An antibody against a Leptospira copper chaperone-like protein

A histidine lodged between two cysteines marks one end of this site on a copper chaperone-like protein from Leptospira. Beside it runs a helix, and nearby lie loops and strands rich in glutamate. Every structure and binding outcome here is computed, and none is measured.

Target: MKEIRLTVEGMTCLHCLKTIESALKEAGFTGKANLENREVVYYGKGTTEELSKVKETILKKGYKPE

Starting antibody Fv: VH: QVQLQESGPGLVKPSETLSLTCTVSGGSISDEYQYWGWIRQPPGKGLEWIGSINADENAYYNPSLKSRVTISVDTSKNQFSLKMNSMTAADTAVYYCARIDFPDDPSPSGKYGSTLAYWGQGTLVTVSS VL: QSALTQPPSVSGAPGQRVAISCTGSSANIGADNPVHWYQQLPRTAPKLLIYGGSIRPSGVPDRFSGSQSGTSASLVITGLQPEDEADYFCQSYDKRSKRRVFGTGTKVTVL

Modelled complex:
Amino acid sequence: MKEIRLTVEGMTCLHCLKTIESALKEAGFTGKANLENREVVYYGKGTTEELSKVKETILKKGYKPE
Amino acid sequence: QVQLQESGPGLVKPSETLSLTCTVSGGSISDEYQYWGWIRQPPGKGLEWIGSINADENAYYNPSLKSRVTISVDTSKNQFSLKMNSMTAADTAVYYCARIDFPDDPSPSGKYGSTLAYWGQGTLVTVSS
Amino acid sequence: QSALTQPPSVSGAPGQRVAISCTGSSANIGADNPVHWYQQLPRTAPKLLIYGGSIRPSGVPDRFSGSQSGTSASLVITGLQPEDEADYFCQSYDKRSKRRVFGTGTKVTVL
Repeated sequence: MKEIRLTVEGMTCLHCLKTIESALKEAGFTGKANLENREVVYYGKGTTEELSKVKETILKKGYKPE
Repeated sequence: QVQLQESGPGLVKPSETLSLTCTVSGGSISDEYQYWGWIRQPPGKGLEWIGSINADENAYYNPSLKSRVTISVDTSKNQFSLKMNSMTAADTAVYYCARIDFPDDPSPSGKYGSTLAYWGQGTLVTVSS
Repeated sequence: QSALTQPPSVSGAPGQRVAISCTGSSANIGADNPVHWYQQLPRTAPKLLIYGGSIRPSGVPDRFSGSQSGTSASLVITGLQPEDEADYFCQSYDKRSKRRVFGTGTKVTVL
């Protein structure tokens, strides 16, 4: 399992952070959001398919993953 | 109600390491979503963000200083600290610690941003031989 | 380059209006990177004056107002008073370098 980091535009407040963390948990990912540098960190295999699902989960909540 | 106080030496010799501590009172440093920062101001000049840290030891640094700066936290003492290596005369400044607030904003766009709402009094650090 | 640009000084007589500009780029001023303003009285720490472009914290007089458009922001002081003599700094987040950036600072002088 690898540590995967994404920059996320629009994640600028505590509500934003909690929304993203909840959505990732519901989608089956273990992840953390960091407001100071606007990154999401999750642990996974790092496959293209996995990353696309993570990005789609974030995008559906109104935030723009890198 | 939250108060921050910087402590450490006021004089540092060139090439030596600066070590400062910020003591927080009237609130707890242990919230993982709360960030704490160091900012400096050369006399008569502007403000420069040095770096920030949370209780989980996630630290972020100004890229221009990153190679010589370490910020750490001690939640049992309600303190966070700054170490800066290889000090020069250009590092002479007032050093402030601050709490970084992320206002609760229900909007997806997050229009309020994050602010430096609470500051310590500042401590002058002079680099002189 | 990381600093937001401000005029070095502005001045006005008591009761007058002064404006302070803060100029940045698309990397550091925008909807996701709102501008905050700090007042620094002589020999004191900065104090949050305006956040989110235009919001006054409790206790800040309504003669202080902020606005933001494009890659620029403005702080306006109306009814200028002697106690407004201070340095004023804008501040935002630069999303390209992932760092907090301050403006160059503006000294307001009350004549």

Numbering runs sequentially along each chain. Each mutant is built on and compared with the baseline, the best design so far.

True or false: heavy-chain Y60L, P106Y and S109Y strengthen binding. Y60 rests against target E36 and N37, P106 makes a backbone hydrogen bond to target H15, and S109 has no lasting contact.

Prediction: False; binding weakens. Leucine keeps the tyrosine's partners, but neither new tyrosine engages the target. Losing the H15 bond may contribute, though the substitutions cannot be judged separately.

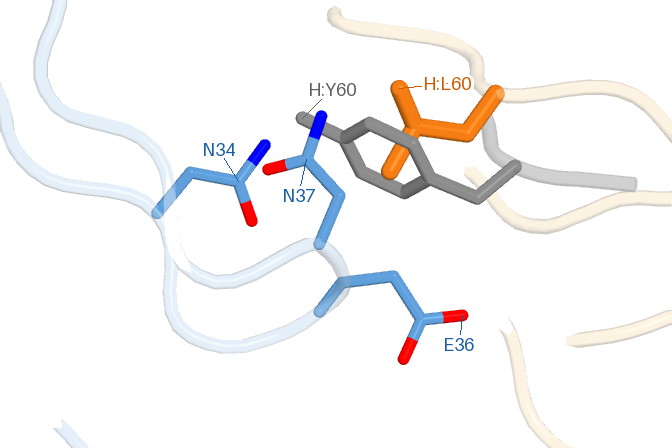
Heavy-chain Y60L near target N34, E36 and N37, with the old side chain gray, the new one orange and target residues blue. These views use one predicted model apiece and draw its polar contacts as dashes; the text counts only contacts that most of the models share.

What do heavy-chain Y60R and G110V do to affinity? Y60 lies against target E36 and N37, while G110 makes no stable contact.

Prediction: They lower it. Arginine gains a salt bridge to target E39 but approaches the positive target R5, which may offset it. Valine finds no partner and could constrain its loop.

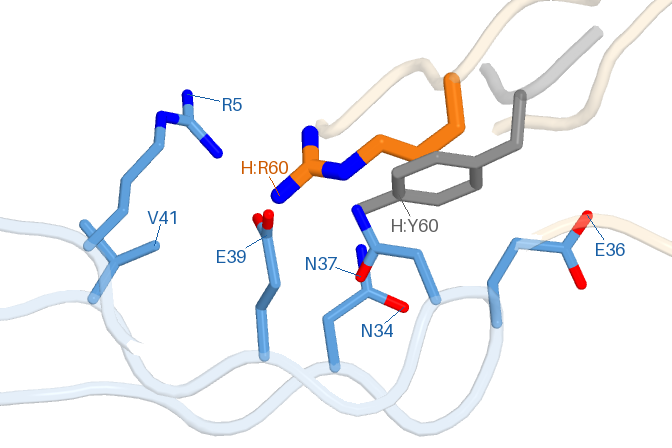
Heavy-chain Y60R near target R5, E36, N37 and E39.

Could heavy-chain E32K, D105S and G110K cost the binder some grip? E32 forms a salt bridge with target K32, D105 touches target C13, and G110 has no partner.

Prediction: No, the grip stays about as before. Neither lysine engages the target, and serine only grazes target C13 and H15. The lost salt bridge seems dispensable.

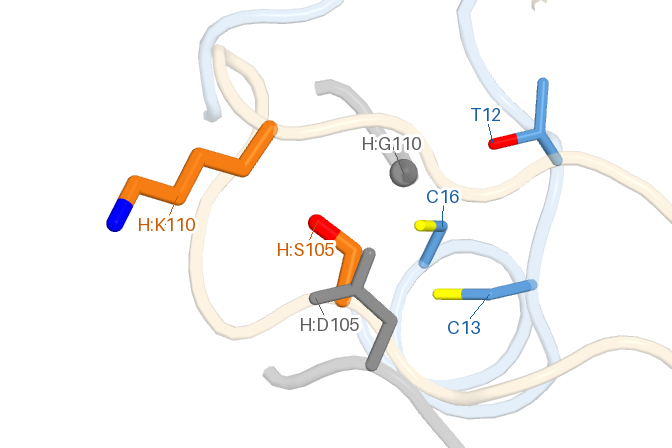
Heavy-chain D105S and G110K near target T12, C13 and C16.

True or false: heavy-chain S52D and G110Y strengthen binding. S52 hydrogen-bonds to target E36, and G110 stays clear of the target.

Prediction: False; binding gets weaker. Neither new residue holds a contact, the pose shifts, and heavy-chain Y35 and Y60 lose E36. Replacing a hydrogen-bond donor with a negative charge probably repels the glutamate.

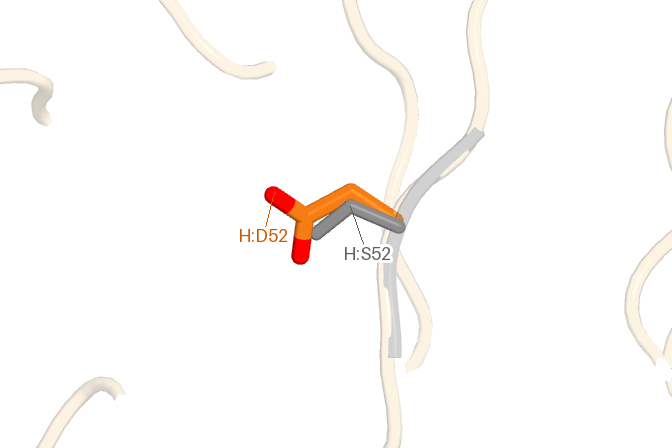
Heavy-chain S52D, with the earlier binder overlaid on the new pose and no target residue close enough to draw.

What do light-chain D32Y and Y93W do to affinity? D32 sits near the like-charged target E9 and hydrogen-bonds with target G10 and R38. Y93 leans on R38.

Prediction: They raise it, and this mutant becomes the baseline. Tyrosine lies against E9 and G10, keeping the backbone bond to R38. Tryptophan covers target N37 and R38 and bonds to the backbone of target E36. Light-chain K95 also gains a salt bridge to E9. Relieved repulsion and broader packing probably both help.

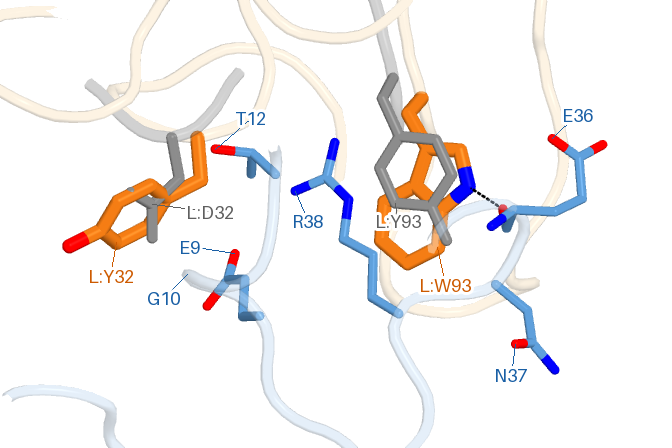
Light-chain D32Y and Y93W near target E9, G10, E36, N37 and R38.

Could heavy-chain F102H and light-chain Y32W cost some grip? F102 touches target L35 and E36, while Y32 meets target E9, G10 and R38.

Prediction: Yes, the grip loosens. Tryptophan additionally reaches target K64, but histidine keeps only L35, and heavy-chain P103 loses target C13 and L14. The more polar ring may support that loop less well, or the tryptophan may be too bulky.

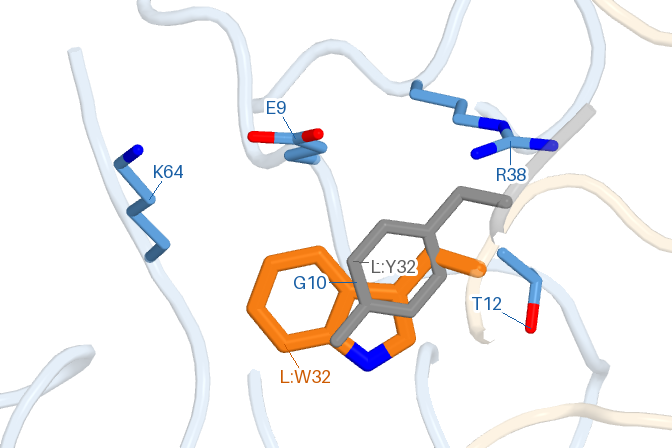
Light-chain Y32W near target E9, G10, R38 and K64.

True or false: heavy-chain Y60F and D104S with light-chain R100K strengthen binding. Y60 touches target E36 and N37, D104 bonds backbone to backbone with target H15, and R100 forms a salt bridge with E36.

Prediction: False; binding is essentially unchanged. Phenylalanine keeps its partners and adds target N34, lysine preserves the salt bridge, and serine loses H15. The tyrosine hydroxyl appears unnecessary.

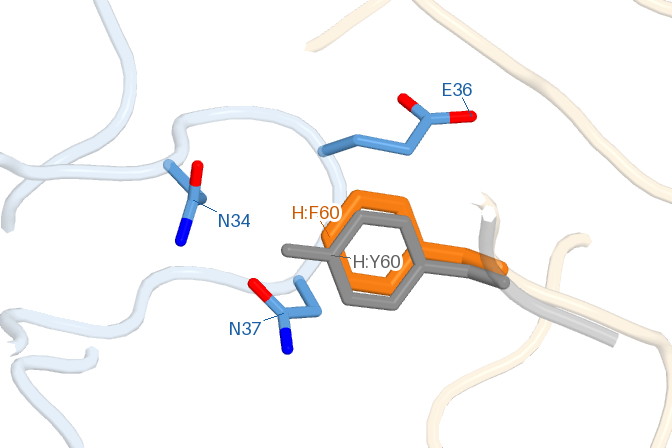
Heavy-chain Y60F near target N34, E36 and N37.

What do heavy-chain Y35E and Y60F do to affinity? Both tyrosines lie against target E36; Y35 also hydrogen-bonds to target N34, and Y60 touches target N37.

Prediction: They lower it sharply. The new glutamate sits close to E36, and heavy-chain S52 loses its bond to that residue. Since Y60F was tolerated in the previous mutant, charge repulsion and the missing ring at heavy-chain 35 are the likely causes.

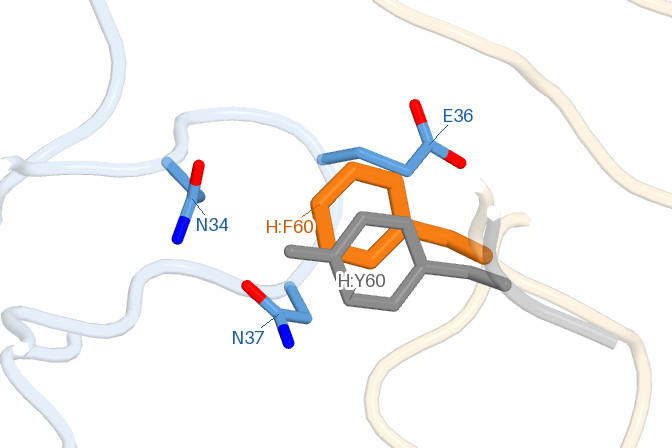
Heavy-chain Y60F beside target N34, E36 and N37.

Could heavy-chain Y33R, D105Y and P106A cost some grip? Y33 lies along target L14, L17 and K18 and bonds to target E21. D105 skims target C13 and H15, and P106 rests on both.

Prediction: No, the grip is about the same. Arginine keeps L17 but nears the positive K18, tyrosine settles against H15, and alanine just brushes C13. The new ring may compensate for packing lost elsewhere.

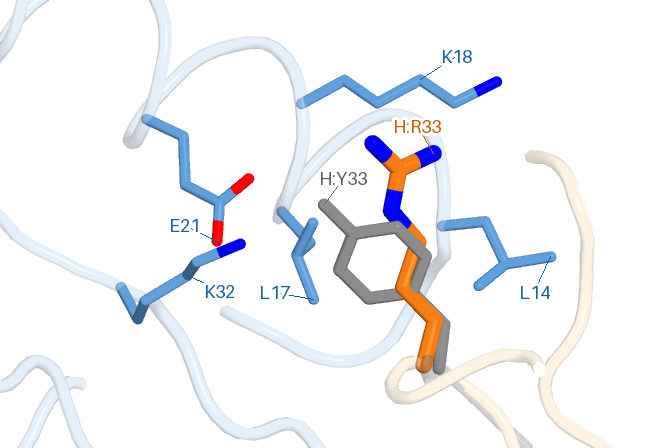
Heavy-chain Y33R near target L14, L17, K18 and E21.

True or false: heavy-chain Y35N, P103Y and D105N strengthen binding. Y35 contacts target N34 and E36, P103 touches target C13 and bonds to the backbone of target L14, and D105 grazes C13 and target H15.

Prediction: False; binding weakens. N35 and Y103 make only glancing contact, N105 makes none, and the L14 bond disappears. Losing the fit of either the original tyrosine or the proline could explain it.

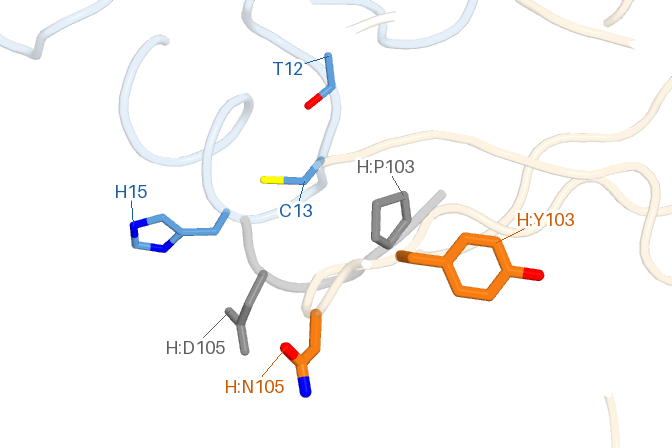
Heavy-chain P103Y and D105N near target T12, C13 and H15.

What do heavy-chain N58D and Y60Q do to affinity? N58 brushes target N34, and Y60 rests on target E36 and N37.

Prediction: They leave it about unchanged. Aspartate hydrogen-bonds to N34, while glutamine touches all three residues and bonds to N37. These polar contacts may make up for the ring, although heavy-chain Y33 loses its bond to target E21.

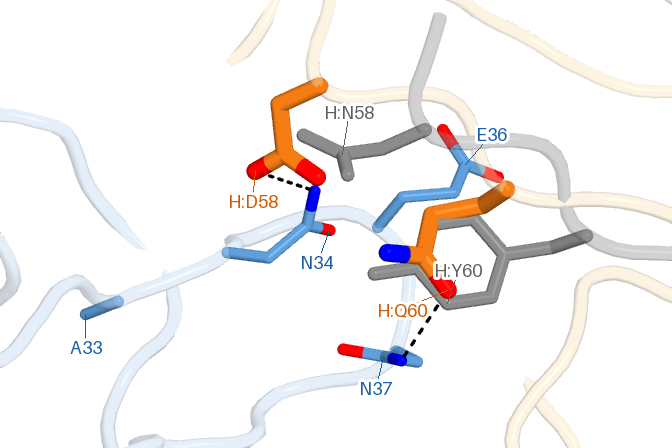
Heavy-chain Y60Q and N58D near target N34, E36 and N37.

Could heavy-chain D104E, D105S and K111P cost some grip? D104 shares a backbone bond with target H15, D105 skims H15 and target C13, and K111 has no lasting contact.

Prediction: No, the grip tightens, and this mutant becomes the baseline. Glutamate and serine keep their predecessors' contacts, while proline meets target T12 and may stiffen the loop. No substitution can be credited alone. The gain comes despite losing the bonds to target K32 and E21.

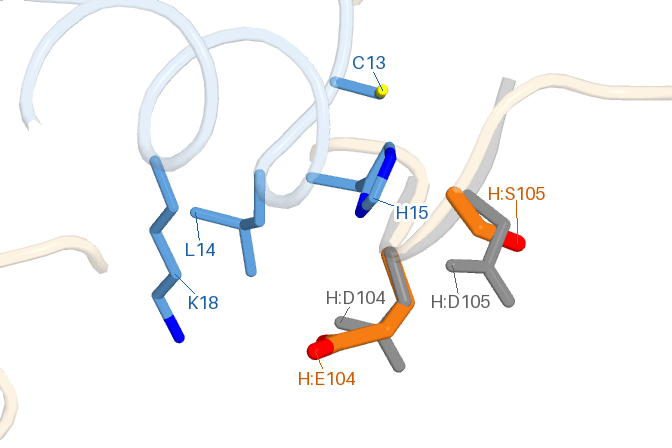
Heavy-chain D104E and D105S near target C13, L14, H15 and K18.

True or false: light-chain G30S and K95R strengthen binding. G30 has no stable contact, and K95 forms a salt bridge with target E9.

Prediction: False; binding gets weaker. Arginine keeps the bridge, serine grazes E9, and the bonds to target K32 and E21 return. The contacts do not explain the decline.

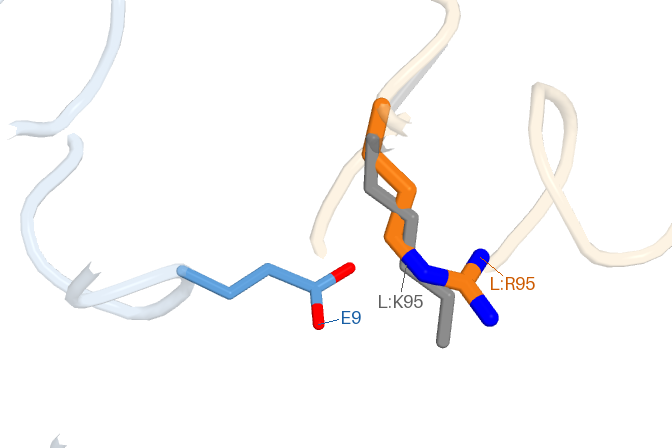
Light-chain K95R near target E9.

What do heavy-chain Y33D and light-chain R96N and R100H do to affinity? Y33 covers target L14, L17 and K18, R96 has no partner, and R100 pairs with target E36.

Prediction: They lower it. Aspartate touches only L14, asparagine finds nothing, and histidine trades the salt bridge for a hydrogen bond. Light-chain K98 also loses its bridge to target E39. Reduced helix coverage and less positive charge are both plausible causes.

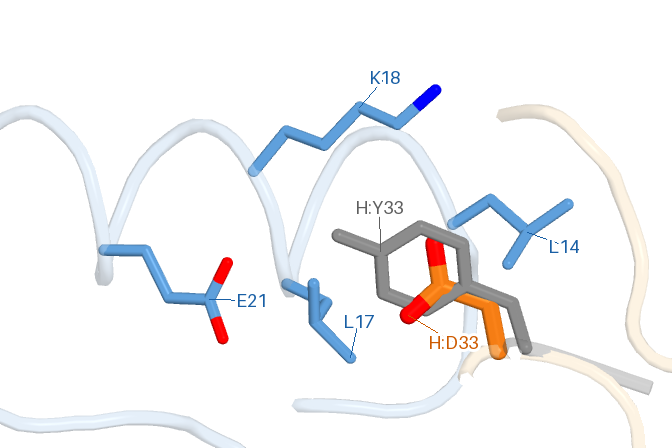
Heavy-chain Y33D near target L14, L17, K18 and E21.

Could heavy-chain D56Q and E104F with light-chain K95E cost some grip? D56 brushes target K32, E104 has a backbone bond to target H15, and K95 pairs with target E9.

Prediction: Yes, the grip loosens greatly. Glutamine loses contact, while phenylalanine keeps the bond and lies against H15. The new glutamate pairs with target R38 instead, and light-chain Y32 loses E9. Reversing the charge beside E9 is a likely, though not isolated, cause.

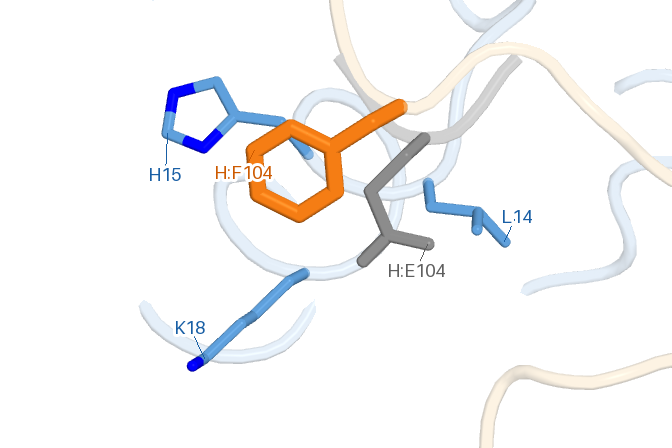
Heavy-chain E104F near target L14, H15 and K18.

The best design carries light-chain D32Y and Y93W with heavy-chain D104E, D105S and K111P. It is predicted to bind far better than the start, through a confidently modelled interface.

Final sequence: VH: QVQLQESGPGLVKPSETLSLTCTVSGGSISDEYQYWGWIRQPPGKGLEWIGSINADENAYYNPSLKSRVTISVDTSKNQFSLKMNSMTAADTAVYYCARIDFPESPSPSGPYGSTLAYWGQGTLVTVSS VL: QSALTQPPSVSGAPGQRVAISCTGSSANIGAYNPVHWYQQLPRTAPKLLIYGGSIRPSGVPDRFSGSQSGTSASLVITGLQPEDEADYFCQSWDKRSKRRVFGTGTKVTVL

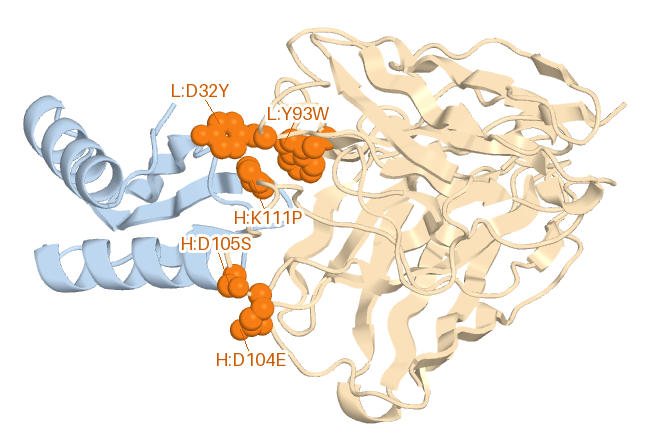
The final complex, with the target pale blue, the binder pale orange and side chains that differ from the start as orange spheres.

What does this target want from a binder? Around target E36, the predictions favor tyrosine at heavy-chain 35, a small hydrogen-bond donor at heavy-chain 52, phenylalanine at heavy-chain 102 and arginine or lysine at light-chain 100. Heavy-chain 60 accepts tyrosine, phenylalanine or, alongside N58D, glutamine. Across target E9, G10, N37 and R38, they favor tyrosine at light-chain 32 and tryptophan at 93, with light-chain lysines 95 and 98 meeting target E9 and E39.

Near the cysteines, the favored heavy-chain loop has prolines at 103, 106 and 111 and backbone bonds to target L14 and H15, while a large side chain at heavy-chain 33 covers the helix. The bonds to target K32 and E21 appear optional. Above all, the predictions favor keeping acidic side chains away from target E36 and E9. Added bulk that finds no partner shows no predicted benefit.